Scientist: The target is a bacterial bAvd-like domain-containing protein.

Target sequence: MCAKVYPHQNFYAKSKQTAHDTPLFRATYKLYLAWYRHCQIIPKKDRFAIGQKTENLLLEIMTLVVAAYHTKDASRKREILFQINLKSESVKILFRLAKDVRAIEQQHYIDYESRLQEIGKMIGGWIRQTQSSSIG

Starting minibinder: GSEALERLFDSLVGVLFSDPFDPERIAELVDDYLERNDTPAAASVADAQRENAGKEPIARYVYIVARNGRPLLDLADEEAARRRQ

In silico complex, binder last:
């Protein structure tokens, strides 16, 4: 059984108890694959415009997540996280456009938007973690 | 087939988030997979490797890792289609 009865409540313990890097990467990757599959069935004209642009932004987000993980300086890491946030907003706009031009149906738009909202929560949590004191 | 590709993906993600970042280890894992597999999925992985060779190391291997996930989806779709037949 679980021998871990007490967290030490040690203020010097790593505040990285809520690491967001790997879950954020995996969530973005799953959204990327869902989008890739969906693009197989949308009109060709939308694939080369909205589809490809969305795909590239998701790949850029995944790249920045890895870069943020490997960046030790908190200020530089926050700059990367802000860029991830901006690109996530661009993806949100592209999903809205895809729905408006009927490249995707309402139910898929709701699903993609929901996944992107979870991604946004992870980005926000990571930003807050980098703003905590050296203890937290 | 798909088991080997799934193992490759999991290993690549693990290396992407290792300290220190070790792109040579990623390259070794991909090359080993390609040497052991002569399948359409392996051809797709090899294509991803060639298409992204000019990118900076982190971007290169993120794009290769992401592209390696596509064959897993294609294999699942093919299996589902065969089961319906």
């Amino acid at each position: 059984m679980c021998a871990k009865v007490y967290p030490h409540q040690n203020f010097y313990a790593k505040s990285k108890q809520t690491a967001h890097d790997t879950p954020l990467f995996r969530a973005t990757y799953k959204l990327y694959l869902a989008w890739y599959r969906h693009c197989q069935i949308i009109p060709k004209k939308d694939r080369f415009a909205i589809g490809q642009k969305t795909e590239n932004l998701l790949l850029e987000i995944m790249t920045l997540v890895v870069a943020a993980y490997h960046t030790k300086d908190a200020s530089r890491k926050r700059e990367i996280l802000f860029q991830i946030n901006l690109k996530s907003e661009s993806v949100k706009i592209l999903f809205r456009l895809a729905k408006d031009v009927r490249a995707i149906e309402q139910q898929h738009y709701i699903d993609y938007e929901s996944r992107l909202q979870e991604i946004g929560k992870m980005i926000g949590g990571w930003i807050r973690q980098t703003q905590s004191s050296s203890i937290g | 087939g798909s088991e080997a590709l799934e193992r490759l993906f999991d290993s690549l993600v693990g290396v992407l988030f290792s300290d220190p970042f070790d792109p040579e280890r990623i390259a070794e894992l991909v090359d080993d997979y390609l040497e052991r597999n002569d399948t359409p999925a392996a051809a797709s992985v090899a294509d991803a490797q060639r298409e992204n060779a000019g990118k900076e190391p982190i971007a290169r291997y993120v794009y290769i890792v992401a592209r390696n996930g596509r064959p897993l989806l294609d294999l699942a779709d093919e299996e589902a289609a065969r089961r319906r037949q």

All structures and outcomes here are computed predictions, not measurements.

What does F9L/G14S, in the binder's first helix, do?

Colleague: Predicted affinity rises sharply. Binder Phe9 lay against target Tyr29, whereas the smaller leucine only grazes target Phe11, and binder Val65 now meets Tyr29. Position 14 has no lasting target contact as glycine or serine. Leucine may let helix 4 settle closer, and serine may steady helix 1, but their effects can't be separated. Both are carried forward.

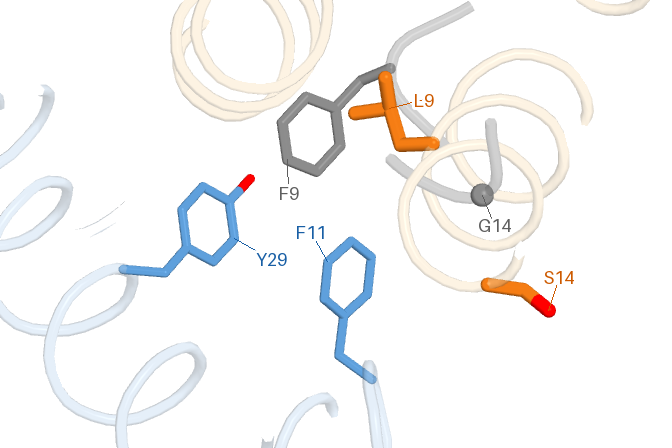
F9L/G14S with target Phe11 and Tyr29, showing old side chains in gray, new ones in orange and target residues in blue. Each close-up shows one of several predicted models, with close polar atoms joined by dashes; only those that persist from model to model count as bonds in the text.

Scientist: What about adding I26A, in helix 2?

Colleague: This mutant outperforms the best design so far in silico, and the substitution is kept. Neither isoleucine nor alanine here holds a contact with the target, and binder Leu73 loses its contact with target Arg37. The contacts don't explain the gain.

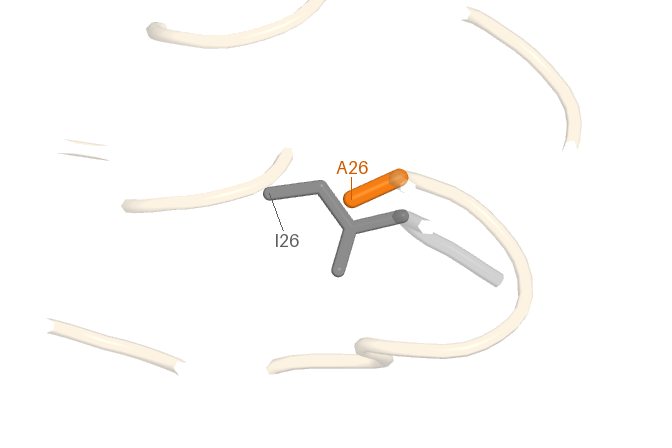
I26A, with no target residue near enough to draw.

Scientist: And P71V, in helix 4?

Colleague: The modelled interaction gets stronger. Position 71 has no steady partner on the target either way, but its neighbours gain some: binder Leu73 now rests against target Tyr36 and Arg37, and binder Asp74 against Tyr36. Proline lacks the backbone NH that helical hydrogen bonding needs, so valine may give a more regular helix that presents those neighbours better. P71V joins the best design so far.

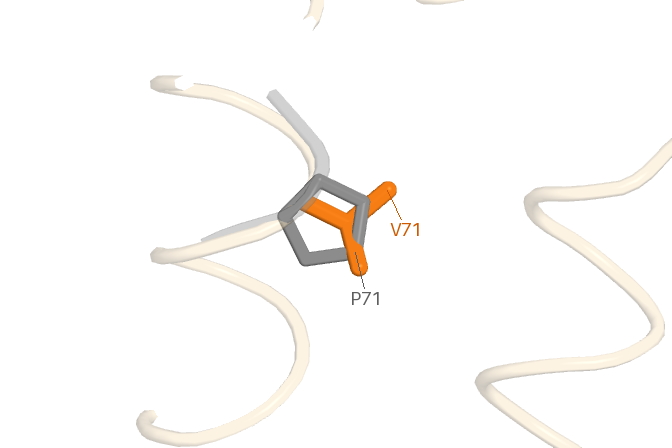
P71V, with no target residue within drawing range.

Scientist: How does A66E, in the same helix, fare?

Colleague: It is predicted to bind worse, so alanine stays. Binder Ala66 sits against target Tyr32, and glutamate reaches target Leu59 and Met62 as well. Extra contact need not help: a carboxylate in this largely hydrophobic spot probably gives up water without finding a compensating charge, and may crowd the site.

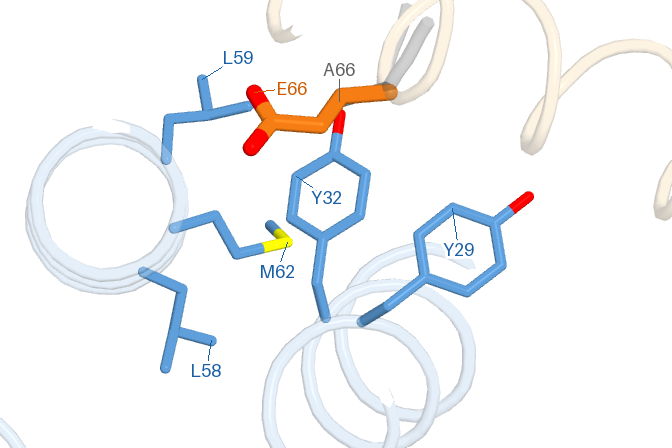
A66E among target Tyr29, Tyr32, Leu58, Leu59 and Met62.

Scientist: What happens with V13L, in helix 1?

Colleague: Predicted affinity is essentially unchanged, and valine is retained. Binder Val13 touches target His20 and Phe25. Leucine keeps Phe25 but trades His20 for target Phe11, which binder Phe17 also picks up. Either aliphatic side chain seems to suit this aromatic patch.

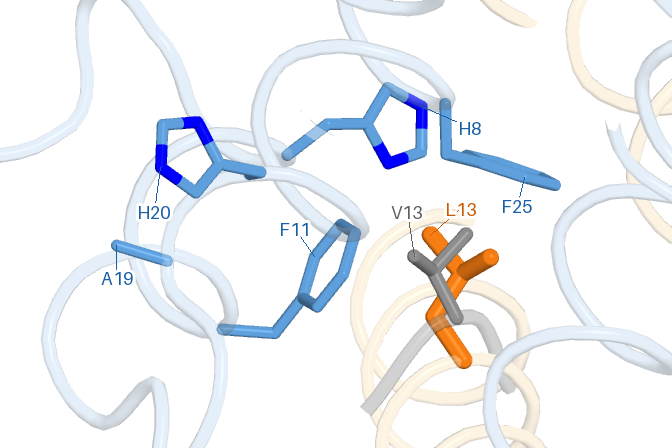
V13L with target His8, Phe11, Ala19, His20 and Phe25.

Scientist: And V13L/R36Q, which pairs it with a helix 2 substitution?

Colleague: The pair performs about the same in silico as the best design so far, and isn't kept. The binder shifts, with its Leu13 against target Pro7, Phe11 and Phe25. Binder Asp10 gains target His8, and binder Val62 gains target Val66. Binder position 36 has no stable contact before or after, and the rearrangement brings no net benefit.

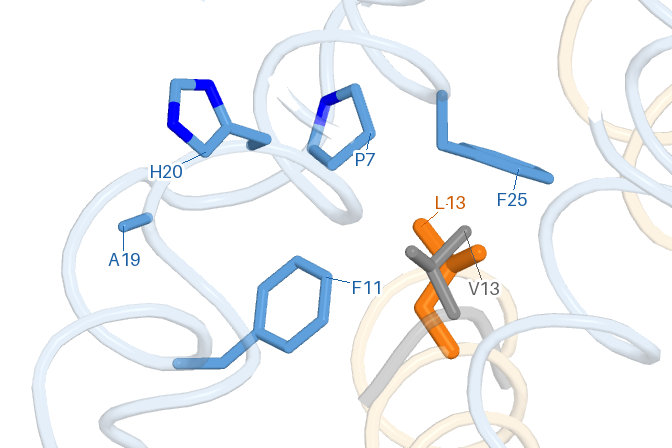
V13L from the double mutant, with target Pro7, Phe11, Ala19, His20 and Phe25.

Scientist: What comes of A66R/D77E, both in helix 4?

Colleague: The modelled interaction gets much weaker, and both are dropped. Binder Ala66 had touched target Tyr32, and binder Asp77 had formed a salt bridge with target Arg37. Now the binder sits in a different pose, where neither new residue engages the target steadily. A long, charged arginine may not fit where alanine did, although this mutant alone can't assign the blame.

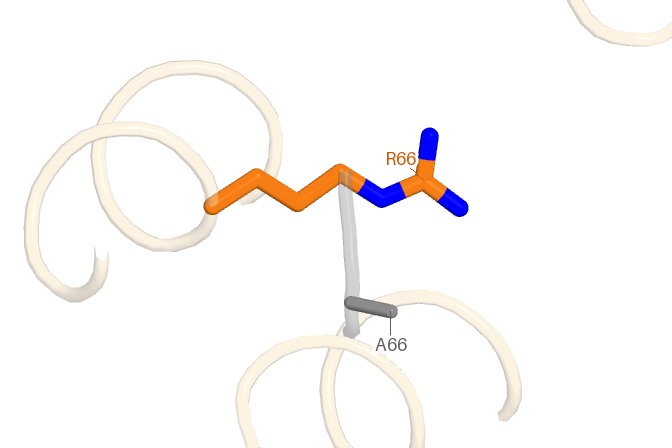
A66R, with the old binder laid onto the new pose and no target residue close enough to draw.

Scientist: How about L16S, in helix 1?

Colleague: It is predicted to bind about as well, so leucine remains. Like leucine, serine contacts target Val66 and makes a backbone hydrogen bond to target His70. A bond made through the backbone needs no particular side chain, which may explain the tolerance.

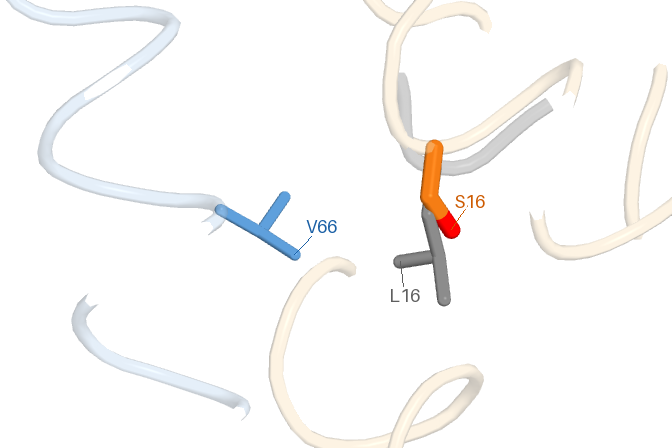
L16S beside target Val66.

Scientist: What does S14V/R70Y do, across helices 1 and 4?

Colleague: Predicted affinity falls, and neither is adopted. Position 14 still lacks a steady contact. Binder Arg70 lay along target Tyr32 and Tyr36, hydrogen-bonded to Tyr32 and formed a salt bridge with target Glu55. Tyrosine touches target Tyr36 and Arg37 but makes neither polar link. Binder Arg67 takes over the bridge to Glu55, while binder Leu73 and Asp74 lose hold of Tyr36, including Asp74's hydrogen bond. That points toward R70Y, without isolating it.

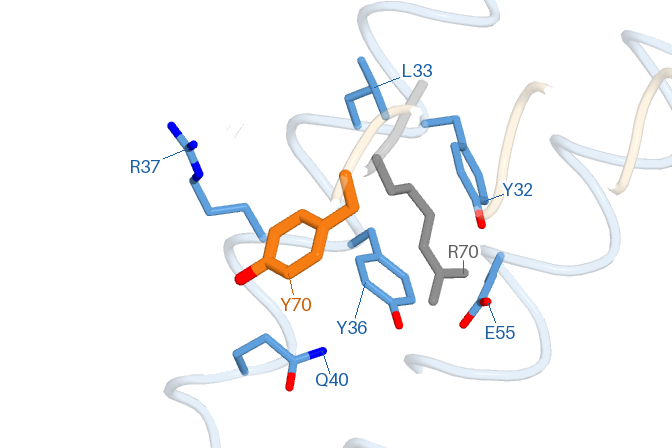
R70Y with target Tyr32, Leu33, Tyr36, Arg37, Gln40 and Glu55.

Scientist: And A59E, early in helix 4?

Colleague: The modelled interaction holds level, so it isn't carried forward. Alanine only brushes target Thr63, while glutamate makes fuller contact with it. There seems to be room for a longer, charged side chain, but it gains no salt bridge.

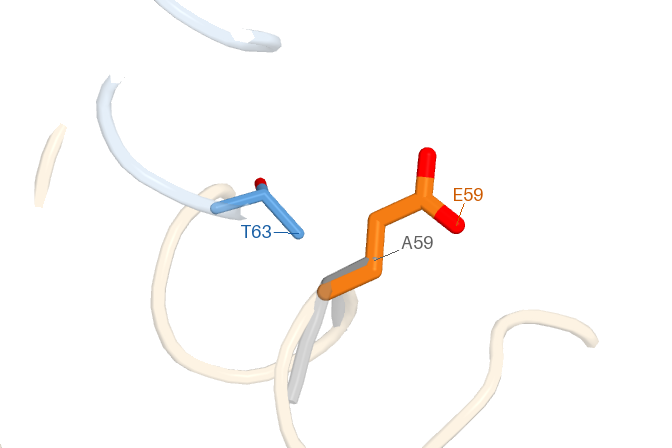
A59E beside target Thr63.

Scientist: What about I58H, next door?

Colleague: It roughly matches the best design so far in silico, and isoleucine stays. Histidine preserves the contact with target Val66 and adds target His70. Meanwhile binder Val62 gains Val66 and binder Leu16 loses it, so the changes may simply balance.

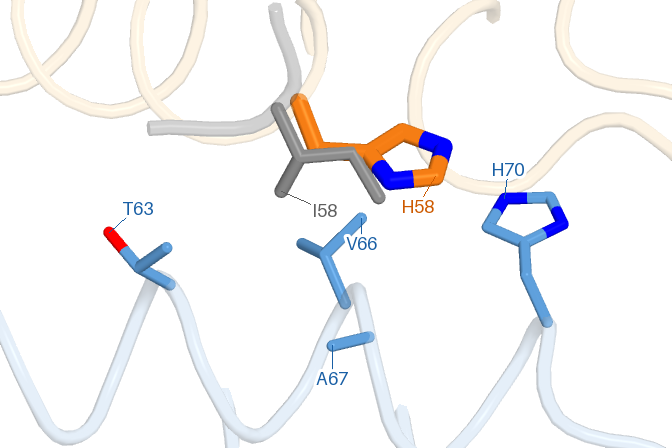
I58H with target Thr63, Val66, Ala67 and His70.

Scientist: How does S18D fare, in the loop after helix 1?

Colleague: Predicted affinity hardly moves, and serine is retained. Both residues only skim target His70, so the added charge is probably too peripheral to matter.

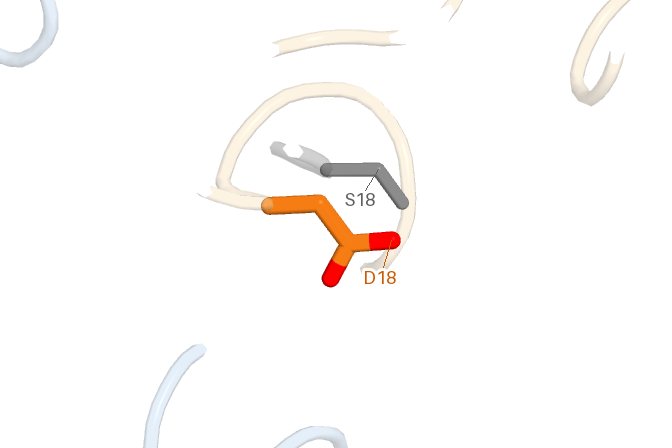
S18D, with no target residue near enough to show.

Scientist: What happens with R70N/L73Y, in helix 4?

Colleague: The mutant underperforms by a wide margin in silico and is set aside. Binder Arg70 had engaged target Tyr32, Tyr36 and Glu55, and binder Leu73 had met target Leu33, Tyr36 and Arg37. The mutant can't be placed reliably on the target, so there are no new contacts to interpret. Asparagine lacks arginine's reach and charge, and tyrosine may be too bulky for leucine's place. Either or both could be responsible.

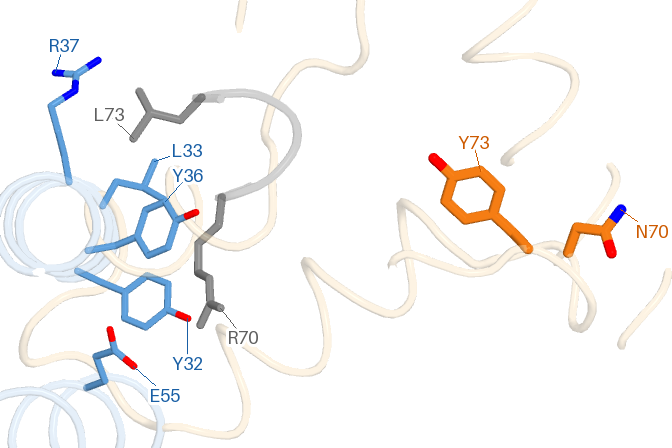
R70N/L73Y laid onto the earlier design's pose, with target Tyr32, Leu33, Tyr36, Arg37 and Glu55.

Scientist: And S14Q, back in helix 1?

Colleague: Predicted binding is much the same, so serine stays. Glutamine reaches target Asn10, where serine had no lasting partner. Such a contact between flexible polar groups may be worth little, since water serves them about equally well.

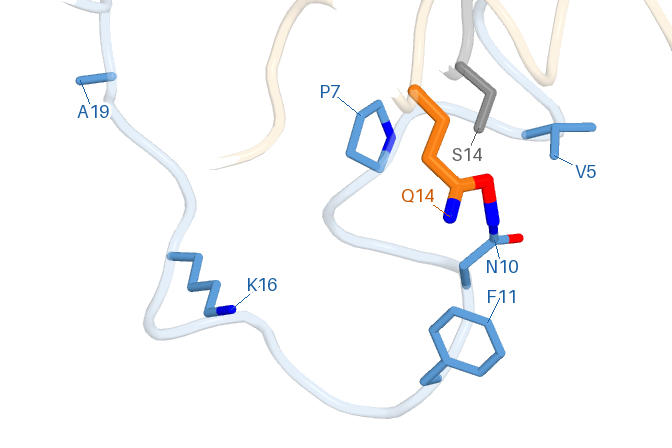
S14Q with target Val5, Pro7, Asn10, Phe11, Lys16 and Ala19.

Scientist: What does Y63R, in helix 4, do?

Colleague: Predicted affinity falls steeply, and tyrosine is kept. Both side chains contact target Leu59, so the partner alone doesn't explain the loss. Plausibly the broad aromatic ring covers that hydrophobic leucine in a way that flexible, charged arginine cannot.

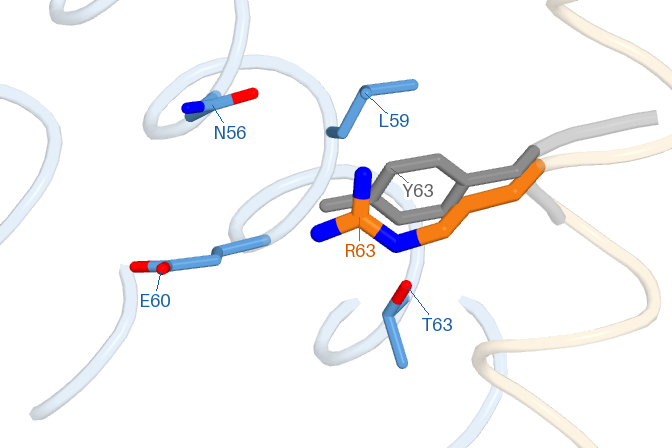
Y63R with target Asn56, Leu59, Glu60 and Thr63.

Scientist: How about D10Q/G69Y, in helices 1 and 4?

Colleague: This mutant is predicted to bind worse, and neither substitution goes forward. Position 10 has no persistent contact in either form. Binder Gly69 scarcely reaches target Tyr29 and Leu33, whereas tyrosine presses against both. A large ring might hinder the helix's close approach, though an effect of D10Q can't be excluded.

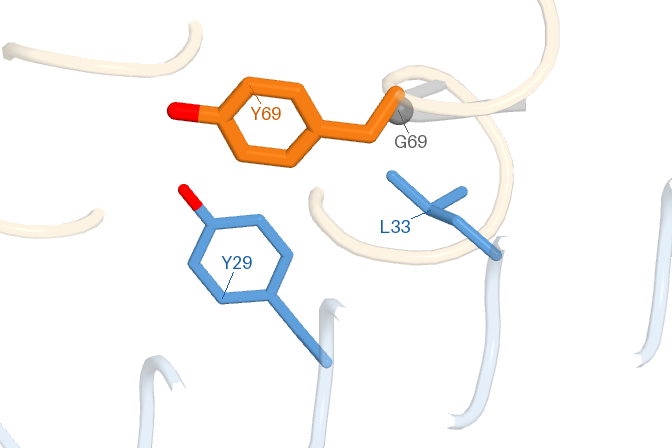
G69Y with target Tyr29 and Leu33.

Scientist: And D77E on its own?

Colleague: The modelled interaction is about as strong as before, so aspartate remains. Glutamate preserves the salt bridge with target Arg37 and also lies against that residue, while binder Val13 gains target Phe11. Since either acid serves, A66R was probably the main cause of the large loss with A66R/D77E.

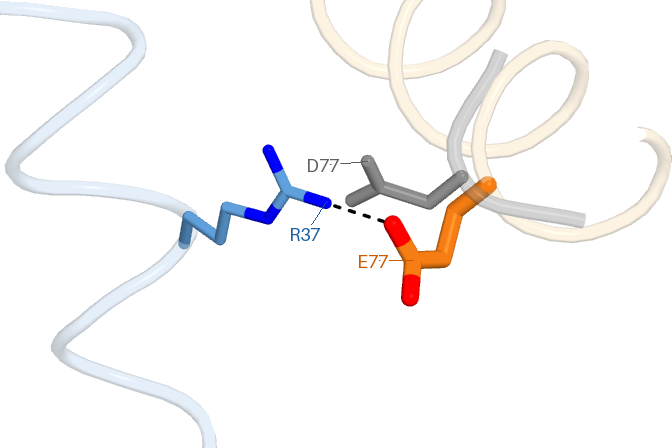
D77E beside target Arg37.

Scientist: Which design comes out best overall?

Colleague: The one carrying F9L/G14S/I26A/P71V. It is predicted to bind far better than the starting design, and its interface is modelled with confidence.

Its sequence: GSEALERLLDSLVSVLFSDPFDPERAAELVDDYLERNDTPAAASVADAQRENAGKEPIARYVYIVARNGRVLLDLADEEAARRRQ

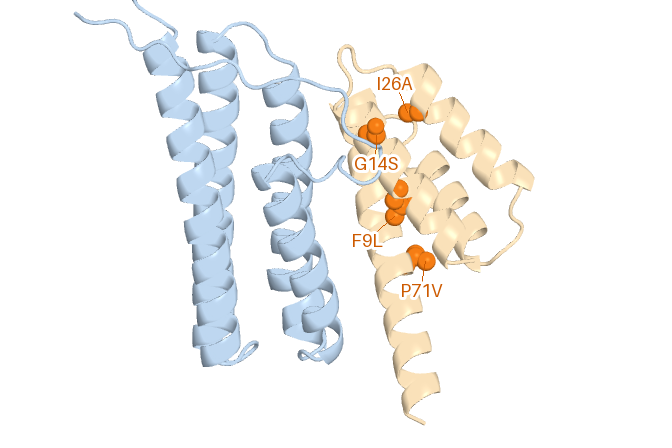
The whole final complex, with the target in pale blue, the binder in pale orange and side chains that differ from the start as orange spheres.

Scientist: So what does this target want from a binder?

Colleague: The predictions favor a largely hydrophobic face, with charged partners toward one end. From helix 1 and the following loop, binder Val13, Leu16, Phe17 and Phe21 cover the patch around target Phe25, Val66, Tyr69 and His70. Position 13 accepts valine or leucine, and position 16 tolerates serine with its backbone hydrogen bond intact.

Helix 4 carries the rest. Binder Ile58, Val62 and Val65 supply nonpolar contact with target Val66, Met62 and Tyr29 respectively, though histidine also serves at 58. The predictions prefer tyrosine at binder position 63 against target Leu59, and small alanine at 66 against target Tyr32. Further along, they favor an acid at 77 for target Arg37, and retaining binder Arg70 for target Tyr32 and Glu55, with binder Leu73 and Asp74 around target Tyr36. The evidence for 70 and 73 comes only from paired substitutions, and Asp74 was never varied.

They disfavor long, charged side chains at binder position 66, arginine at 63, proline at 71 and possibly bulk at 69. Extra contacts at the rim bring little. The predicted gains come from new residues that touch the target lightly or not at all, which suggests that how the binder presents its binding face deserves as much attention as the face itself.